# Reading a nanobody interface on an alphaproteobacterial esterase

The surface this binder covers is a mixed patch: a greasy strip along one helix, flanked by charged side chains and a short loop. The target is an esterase from Alphaproteobacteria, and the sequence may be one domain of it. The binder is a nanobody, a single antibody domain that makes contact mainly through three loops, CDR1 to CDR3.

Everything here is computed, not measured: the structures are predicted, and each change in binding reflects how a structure prediction model scores that variant's interface.

Target sequence: MLDLIGSILPRRQSSDWASAVEAIRAGAAFLAQGASYSYLRARSLMAGPRLFQDEGFGFALKICKWEGFAVAAQDLILMIEAEVRPHLPADPKARAAGLAELYRTVLAAEELPEHRKERGWDDVIEEFDRRLEVYMDKPPLKPDAISIATALRLLDHAPIDSAVREADKMMVVNNVAFRFIDYQSTLRKRIDLVAFARQLSDRMVAVS

Starting binder sequence: EVQLVESGGGLVQAGGSLRLSCVASGITDLTGFIAWYRQPPGNERDWVATIYKEYSYYADSVKGRFTVSRDNAKNTLYLQMNSLEPEDTATYYCWDIFRDIWGQGTLVTVSS

In silico complex, binder last:
């Protein structure tokens, strides 16, 4: 007889902390790389494949992808929190502290890229602390509002003229929002969000 | 309409210095992506340096000897080349990667 409880729970879905951290890291990398490539390809049709192989362009693209990754990780964490907030402590300071710890854990799962070797991620960590202070004291945002931060980071670092980037702003914001919304179903398949929310809640309570 | 013009090349003794300029016209923002490449006689173009926003990145062969910088008021990118070696002999180009626009090049000859 097939196990009906097993068939209700996705077979590859993970509830352990390390697997959830890895899913967030991988998702942030996937979203940042996909959005970066999509935008730059749209602006460089003929030079797309050859341009992406060039060492000089490769340097700039790596910076754009890594800066996008750092903020995409923030936005994924906020997207998870928004979905599971009913399972988390009511105290916004406890939630902020726990999400800040989760973010640092996700960043630590990657070796620092070359352009960050001396500075690390301290500035981006401090930016997230400020976002958490504001965001945790307000109703949850939807993915399209959350993902604006990733879009703006990618635009700020895209290796194209600033006037072109400004003209493209809405297109990039909308494309990134679509990618985050589309990824939400993948994230739910990879992470048992309710089980993860309980682990996250336990950590938030332990530090208070 | 967008144009890049390199200058500052010439003959220099080994151990000497040169500063190359790349003047951009039609570009409203040089904080984008601009690179220096060089083509040694009879060889392919090699990457030298890239400036992107406030970041500078260098090929291993020139690291510590060359410095790229930008003067936005003059729409000009510079390549300061110190401790020149005969192997640095090449035509030097600047490249606006997004627009796929190259300058005409400026010849640097380093004599031993």
């Amino acid at each position: 007889m097939l196990d009906l409880i097993g068939s209700i729970l996705p077979r590859r879905q993970s509830s352990d902390w390390a697997s959830a951290v890895e899913a967030i890291r991988a998702g942030a990398a996937f979203l940042a790389q996909g959005a970066s490539y999509s935008y730059l390809r749209a602006r460089s049709l003929m030079a797309g494949p050859r341009l992406f192989q060039d060492e000089g362009f490769g340097f700039a693209l790596k910076i754009c992808k890594w800066e996008g990754f750092a903020v995409a990780a923030q936005d994924l964490i906020l997207m998870i929190e928004a979905e599971v907030r009913p399972h988390l402590p009511a105290d916004p300071k406890a939630r902020a502290a726990g999400l800040a710890e989760l973010y640092r854990t996700v960043l630590a799962a990657e070796e620092l890229p070359e352009h960050r070797k001396e500075r690390g991620w301290d500035d981006v960590i401090e930016e997230f602390d400020r976002r958490l202070e504001v965001y945790m004291d307000k109703p949850p945002l939807k993915p399209d509002a959350i993902s604006i931060a990733t879009a703006l980071r990618l635009l700020d670092h895209a290796p194209i003229d600033s006037a072109v980037r400004e003209a493209d702003k809405m297109m990039v914001v909308n494309n990134v929002a679509f990618r985050f919304i589309d990824y939400q179903s993948t994230l739910r398949k990879r992470i048992d969000l309710v089980a993860f929310a309980r682990q996250l809640s336990d950590r938030m309570v332990a530090v208070s | 309409e967008v144009q890049l013009v390199e200058s500052g090349g010439g003959l220099v003794q080994a151990g000497g210095s040169l500063r190359l300029s790349c003047v951009a016209s039609g570009i409203t923002d040089l904080t984008g992506f601009i690179a220096w490449y060089r083509q040694p006689p009879g060889n392919e173009r090699d990457w030298v340096a890239t400036i992107y926003k406030e970041y500078s990145y260098y090929a291993d062969s020139v690291k510590g000897r060359f410095t790229v910088s930008r003067d936005n008021a003059k729409n000009t990118l510079y390549l300061q080349m110190n401790s020149l070696e005969p192997e640095d002999t090449a035509t030097y180009y600047c490249w606006d990667i997004f627009r796929d626009i190259w300058g005409q090049g400026t010849l640097v000859t380093v004599s031993s």

Residues are counted sequentially along each chain, not by an antibody numbering scheme. On the target, Phe57, Phe59, Ala60 and Ile63 form the greasy helical strip. Asp54 lies near one end, and Glu114, Arg119 and Asp123 add charge. The loop from Asp156 to Asp161 supplies His157, Pro159 and Ile160. The model finds no reliable placement for the starting binder, so its contacts can't be described.

## Trial 1: T31S

The first edit, T31S in CDR1, scores far above the starting design and is carried forward. The binder's Ser31 side chain hydrogen-bonds to the backbone of the target's Ser162. Serine keeps threonine's hydroxyl and drops a methyl group, so a tighter fit is a possible reason, but without a starting pose there is no earlier contact to compare.

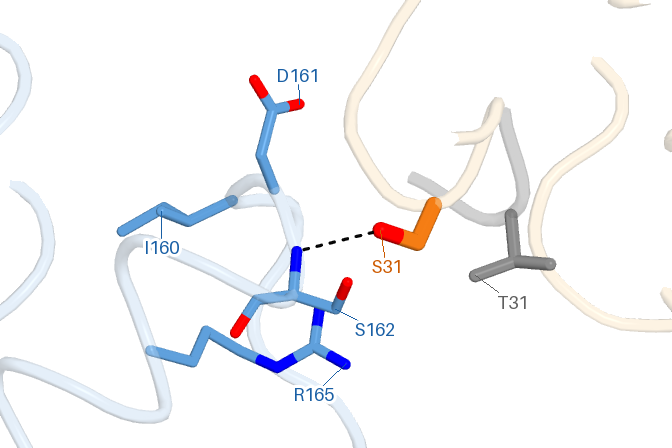
T31S, with the old side chain in gray, the new one in orange and target residues Ile160, Asp161, Ser162 and Arg165 in blue. Each close-up shows one of several predicted models, with close polar atoms joined by dashes; the text goes by what most predictions agree on, which may be fewer bonds.

## Trial 2: Y52D, W95F, D100S

This trial joins Y52D in CDR2 to W95F and D100S in CDR3. It is predicted to bind far worse than the best design so far, which stays in place. Before the edits, Tyr52 packs against the target's Ala60, Ile63 and Pro159 and hydrogen-bonds to the backbone of His157 and Ala158. Trp95 makes slight contact with Arg50 and Asp54, and Asp100 with Met46. Afterward the model has no dependable pose. Aspartate is too small and too charged to replace tyrosine's ring on a greasy surface, a likely contributor, though the three edits can't be separated.

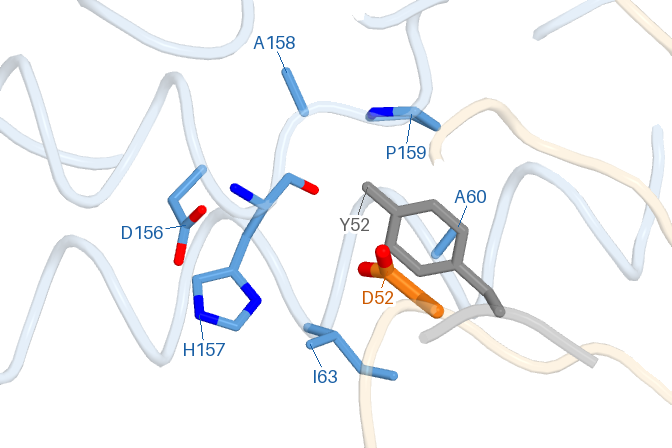
Y52D, shown with target residues Ala60, Ile63, Asp156, His157, Ala158 and Pro159.

## Trial 3: D100N

Here D100N in CDR3 is tested alone, and it scores far below the best design so far, which is kept. Asp100 only grazes the target's Met46, and with asparagine the predicted placement is lost. The edit removes a negative charge at nearly constant size, so the charge may matter, but so slight a contact doesn't explain so large a drop.

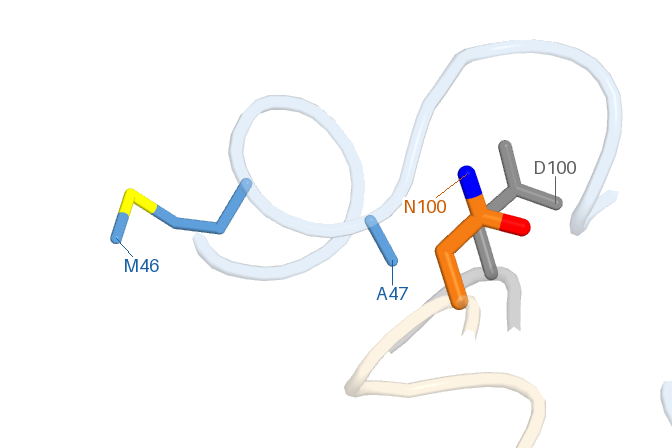
D100N, shown with target residues Met46 and Ala47.

## Trial 4: F33Y

The single edit F33Y in CDR1 is predicted to impair binding strongly, and it is not carried forward. Phe33 packs on the target's Gly56, Phe57 and Ala60. Tyr33 keeps the first two, trades Ala60 for Pro159, and hydrogen-bonds to Asp54 and to the backbone of Phe57. Nearby, the binder's Lys53 gains packing on Asp156 and Tyr55 gains contact with His157, while Tyr37 and Ile97 lose their packing on Asp54. The contacts don't account for the result: more hydrogen bonds come with a much poorer score.

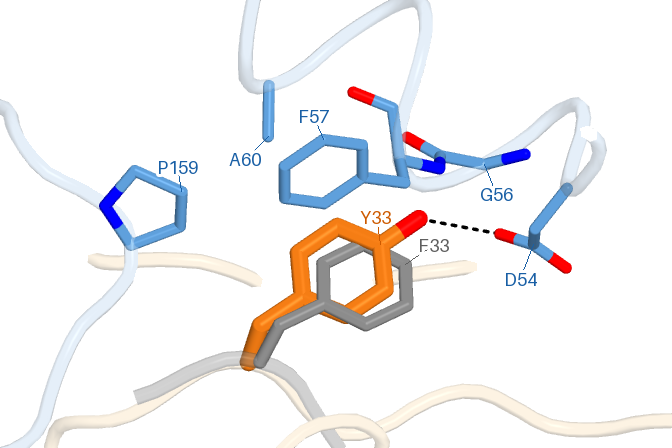
F33Y, shown with target residues Asp54, Gly56, Phe57, Ala60 and Pro159.

## Trial 5: F98S

With F98S in CDR3, the design is predicted to bind much more weakly than the best so far, which remains the reference. Phe98 packs on the target's Arg43 and Ile160; Ser98 touches Pro159 and Ile160. The whole binder shifts. Asp29 and Ser31 lose their hydrogen bonds to Ser162, while Phe33 leaves Gly56 for Ile63 and Pro159, and Tyr37 gains a hydrogen bond to the backbone of Gly56. Serine is far smaller than phenylalanine, which probably lets the binder resettle.

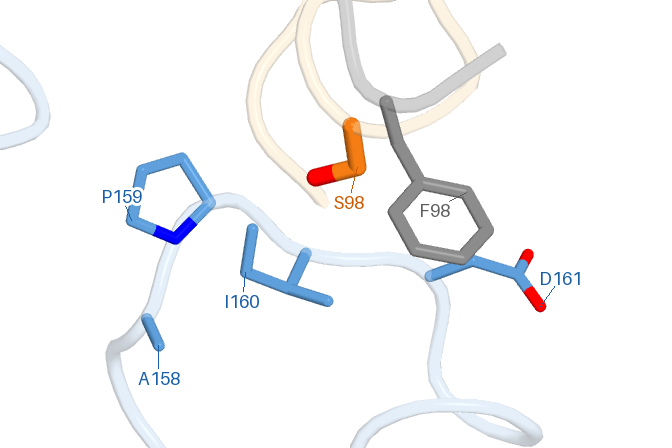
F98S, with the old binder laid onto the new pose, beside target residues Ala158, Pro159, Ile160 and Asp161.

## Trial 6: F98Y

The same position now takes tyrosine. F98Y scores far below the best design so far, which again stays. The ring that sat on the target's Arg43 and Ile160 is retained and gains only a hydroxyl, yet the model no longer settles on a pose. The earlier contacts don't show why so small an addition costs so much.

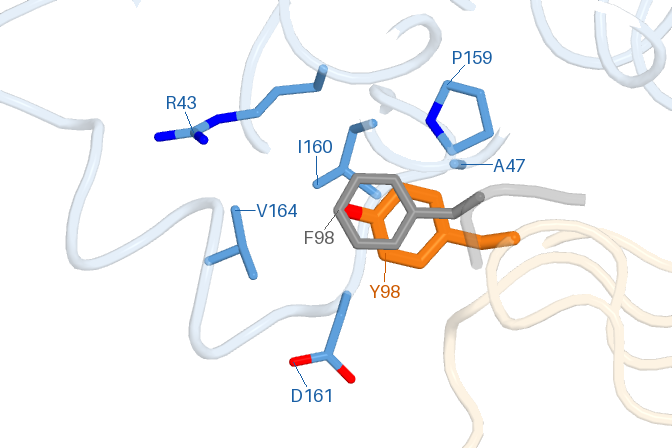
F98Y, shown with target residues Arg43, Ala47, Pro159, Ile160, Asp161 and Val164.

## Trial 7: S31N, F33I, T50L

Two CDR1 edits, S31N and F33I, join T50L in CDR2. Together they are predicted to impair binding severely, and none is kept. At stake are Ser31's hydrogen bond to the backbone of the target's Ser162, Phe33's packing on Gly56, Phe57 and Ala60, and a light touch of Thr50 on Gly56. No reliable pose remains. Isoleucine lacks phenylalanine's flat ring, which may hurt, but the trial doesn't single out one edit.

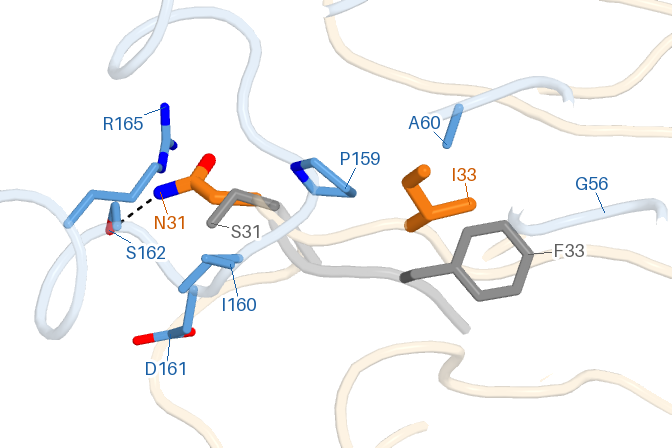
S31N and F33I, shown with target residues Gly56, Ala60, Pro159, Ile160, Asp161, Ser162 and Arg165.

## Trial 8: Y52K, E54Y, F98H

This trial combines Y52K and E54Y in CDR2 with F98H in CDR3. It scores far below the best design so far, which is unchanged, and its placement can't be trusted. Tyr52 had its packing on the target's Ala60, Ile63 and Pro159 to lose, and Phe98 its packing on Arg43 and Ile160; Glu54 had no lasting contact. Lysine and histidine are both more polar than the rings they replace, a plausible handicap here, though the blame can't be divided.

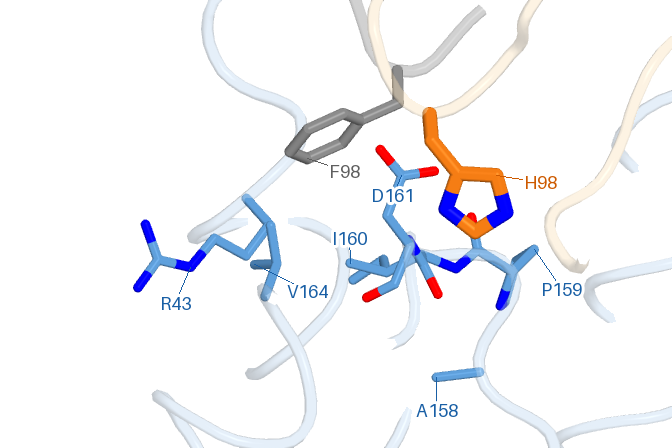
F98H, laid onto the earlier design's pose, beside target residues Arg43, Ala158, Pro159, Ile160, Asp161 and Val164.

## Trial 9: F33Y, Y57G, F98S

F33Y and F98S return together, now with Y57G in CDR2. The trio is predicted to bind better than the best design so far, and all three edits are carried forward. The binder moves into a new pose. Tyr33 packs on the target's Ala60, Ile63, His157 and Pro159 and hydrogen-bonds to the backbone of His157. Ser98 packs on Ile160, and its backbone pairs with that of Asp161. Gly57 gives up Tyr57's packing on Phe59 and Ile63, while Thr50 gains Phe59. Tyr52 now bonds to the backbone of Asp156, and the earlier bonds to Ser162 disappear.

Both F33Y and F98S score far lower alone in the earlier background, so the gain belongs to the combination. Removing the bulky Tyr57 may make room for the new pose, but Y57G is never tested alone.

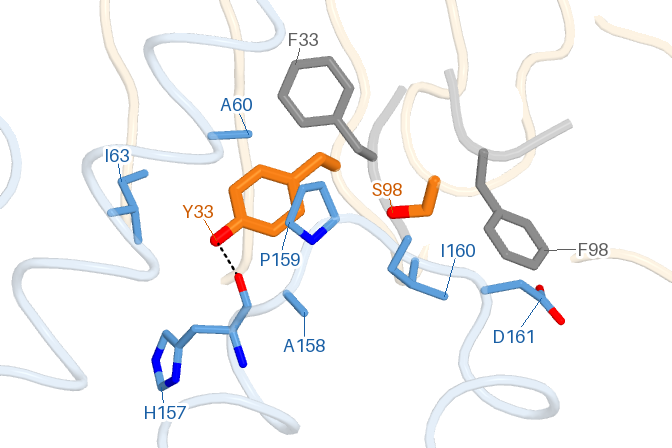
F33Y and F98S, with the old binder laid onto the new pose, beside target residues Ala60, Ile63, His157, Ala158, Pro159, Ile160 and Asp161.

## Trial 10: G57P, S98G, D100L

From this new reference, G57P in CDR2 is combined with S98G and D100L in CDR3. The variant is predicted to bind worse, and the best design so far stands. Pro57 packs on the target's Phe59. Gly98 keeps the backbone bond to Asp161 but loses Ile160, and Leu100 leaves Leu45 and Met46 for Leu51. Elsewhere, Tyr52 gains contacts with Ile63 and His157, but Tyr55 lets go of His157 and Lys63 loses its salt bridge with Glu114. Losing that charge pairing probably hurts, though no single edit can be held responsible.

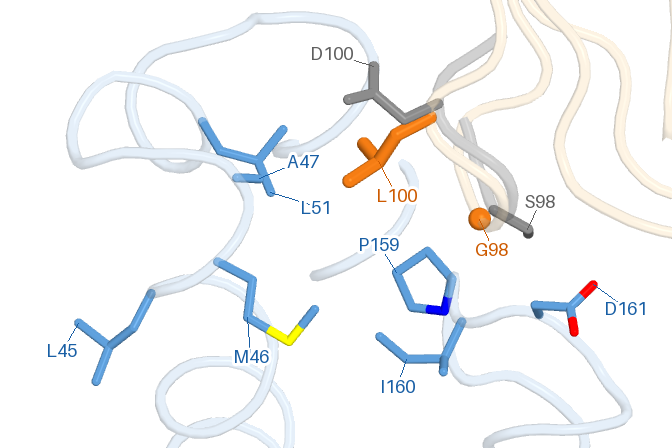
S98G and D100L, shown with target residues Leu45, Met46, Ala47, Leu51, Pro159, Ile160 and Asp161.

## Trial 11: K53R

K53R in CDR2 is tested alone and scores below the best design so far, so lysine stays. Arg53 keeps the salt bridge with the target's Asp156 and adds a hydrogen bond to that residue's backbone, plus hydrogen bonding and packing with His157. Meanwhile, Tyr33 loses Ile63 and His157 and turns to Gly56, and Ser31 regains its bond to Ser162. The larger arginine probably crowds Tyr33 away from His157, so its own gains come at a neighbor's expense.

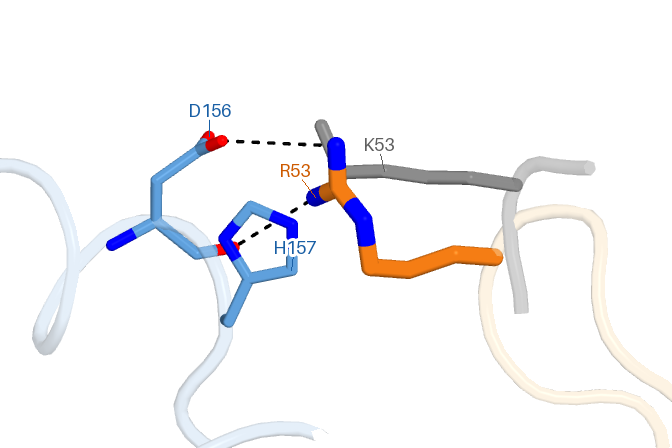
K53R, shown with target residues Asp156 and His157.

## Trial 12: Y33F, G57K, D100N

The edits are Y33F in CDR1, G57K in CDR2 and D100N in CDR3. Together they are predicted to bind far more weakly than the best design so far, which is kept. Phe33 still packs on the target's Ala60, Ile63 and Pro159 but loses its contacts with His157. Lys57 packs on Phe59 and forms a salt bridge with Glu114, yet sits near the like-charged Lys62. Asn100 keeps Asp100's packing on Leu45 and Met46. Contacts from Tyr37 to Asp54, Trp47 to Phe59 and Glu54 to Arg119 also vanish. Phenylalanine has no hydroxyl to bond with His157's backbone, one likely cost among several.

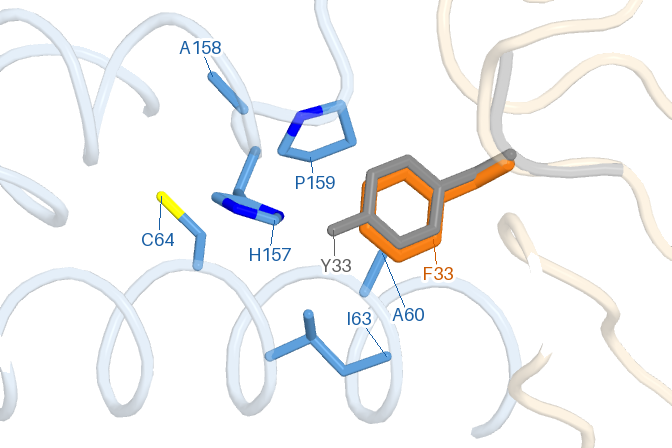
Y33F, shown with target residues Ala60, Ile63, Cys64, His157, Ala158 and Pro159.

## Trial 13: T50S, S56R, S98W

T50S and S56R in CDR2 accompany S98W in CDR3. This variant scores below the best design so far and is set aside. Ser50 still packs on the target's Phe59, and Arg56 brushes it just as Ser56 did. Trp98 moves to Asp161 and Val164, losing Ile160 and the backbone bond to Asp161. The pose shifts: Tyr33 loses Ile63 and His157, while Tyr52 gains Ala60 and bonds to the backbone of His157 and Ala158. Tryptophan's bulk is the likeliest cause of the shift, though the edits came together.

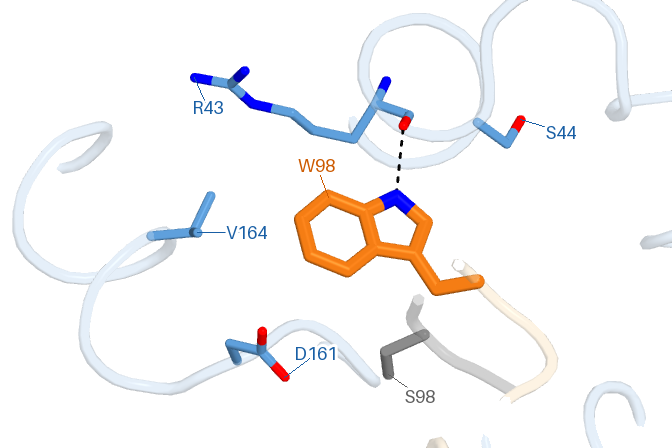
S98W, with the old binder laid onto the new pose, beside target residues Arg43, Ser44, Asp161 and Val164.

## Trial 14: Y33A, Y55P, S56T

Here Y33A in CDR1 meets Y55P and S56T in CDR2. The result is predicted to bind far worse, leaving the best design so far in place. Ala33 merely skims the target's Ala60 and Pro159. Pro55 packs on Phe59 and His115 but loses Ile63 and His157, and Thr56 changes little. Tyr52 gains Ala60 and Ile63 but loses its bond to Asp156's backbone. Two aromatic side chains are gone, which probably strips away much of the packing; their separate shares are unknown.

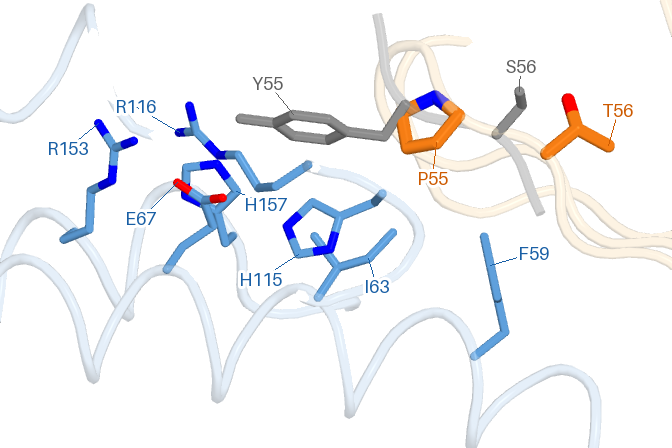
Y55P and S56T, shown with target residues Phe59, Ile63, Glu67, His115, Arg116, Arg153 and His157.

## Trial 15: Y33F, G57L, R99S

Y33F is joined by G57L in CDR2 and R99S in CDR3. The trio scores far below the best design so far, which persists, and no trustworthy pose emerges. Arg99 had packed on the target's Asp161 and formed a salt bridge with it. Uncharged serine cannot make that salt bridge, a probable loss, but the other two edits may contribute as well.

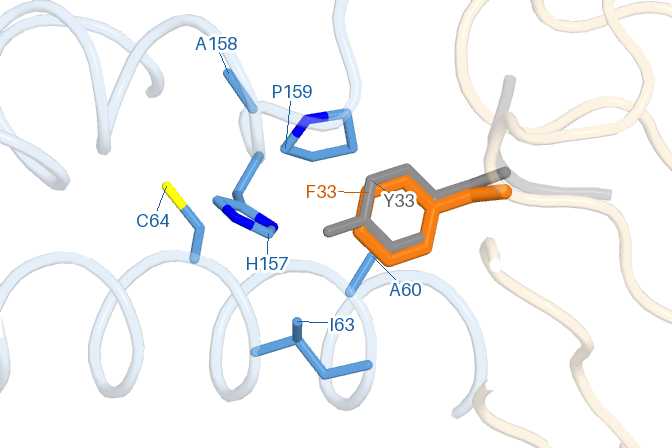
Y33F, shown with target residues Ala60, Ile63, Cys64, His157, Ala158 and Pro159.

## Trial 16: Y33F, K53Y, E54L

This time Y33F comes with K53Y and E54L, both in CDR2. Binding is predicted to be far weaker, and the best design so far is retained. Phe33 again keeps the target's Ala60, Ile63 and Pro159 without His157. Tyr53 finds no lasting contact where Lys53 had a salt bridge with Asp156. Leu54 barely meets Arg119, though it also removes Glu54's negative charge from beside Asp123. Tyr55 loses Ile63 and His157, while Tyr52 picks both up. Tyrosine can't replace lysine's positive charge opposite Asp156, a likely part of the loss.

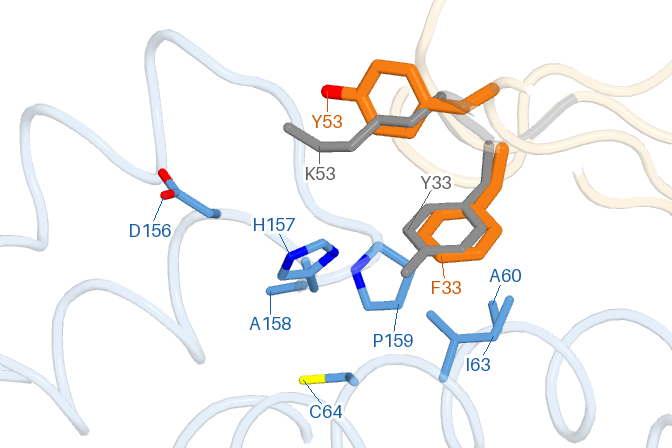
Y33F and K53Y, shown with target residues Ala60, Ile63, Cys64, Asp156, His157, Ala158 and Pro159.

## Trial 17: Y33F, Y52K, K53R

The last trial pairs Y33F with Y52K and K53R in CDR2, and it too is predicted to impair binding greatly; nothing is carried forward. Phe33 keeps all of Tyr33's packing and adds the target's Ala158, but lacks the bond to His157's backbone. Lys52 keeps its predecessor's contacts with Asp156 and His157, and Arg53 keeps the salt bridge. Tyr55 turns from His157 to Glu67 and Arg116. The missing Tyr33 hydrogen bond is a plausible factor, but these modest contact changes don't fully explain so large a fall.

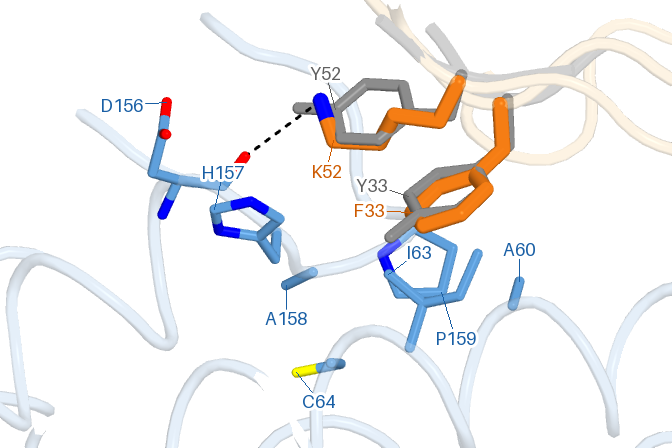
Y33F and Y52K, shown with target residues Ala60, Ile63, Cys64, Asp156, His157, Ala158 and Pro159.

## The best design overall

The design from trial 9 is the overall best. It differs from the start by T31S, F33Y, Y57G and F98S, and it scores far above it, with a confidently predicted interface.

Final binder sequence: EVQLVESGGGLVQAGGSLRLSCVASGITDLSGYIAWYRQPPGNERDWVATIYKEYSGYADSVKGRFTVSRDNAKNTLYLQMNSLEPEDTATYYCWDISRDIWGQGTLVTVSS

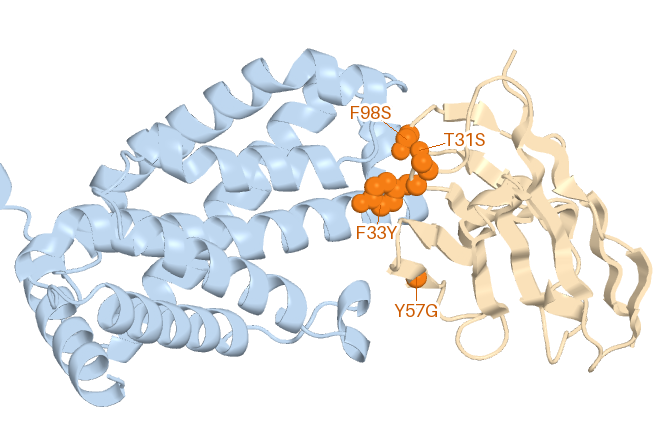
The whole final complex, with the target in pale blue, the binder in pale orange, and the side chains that differ from the start as orange spheres.

## What this target wants from a binder

The predictions favor an aromatic side chain with a hydroxyl at position 33, lying on the target's Ala60, Ile63 and Pro159 and bonding to His157's backbone. That preference depends on context: F33Y helps only alongside Y57G and F98S, and every later loss of Tyr33 came with other edits. Tyr52 and Tyr55 complete the aromatic cluster around His157, though neither was replaced alone.

Positive charge suits the acidic spots. Lys53 faces Asp156, Arg99 faces Asp161 and Lys63 faces Glu114. Charge alone isn't enough, since K53R keeps its salt bridge and still scores lower. The evidence for Arg99 comes from a combined trial, and Lys63 was never edited.

In CDR3, the final pose favors a small serine at 98, beside Ile160 and Asp161; glycine and tryptophan both appear in weaker combinations. Asp100 is best left alone: asparagine scores far lower by itself in the earlier pose, for reasons the contacts don't reveal. Ser31 helps at the outset, even though its bond to Ser162 is absent from the final pose. Gly57 belongs to the winning combination, and its proline, lysine and leucine replacements all occur in poorer ones.

What to avoid, then, is trading away the aromatic cluster, removing the charges that face Asp156 and Asp161, or adding bulk that displaces Tyr33. A new contact is worth little if it costs a neighbor its place, and an edit that fails in one pose may deserve another try in a different one.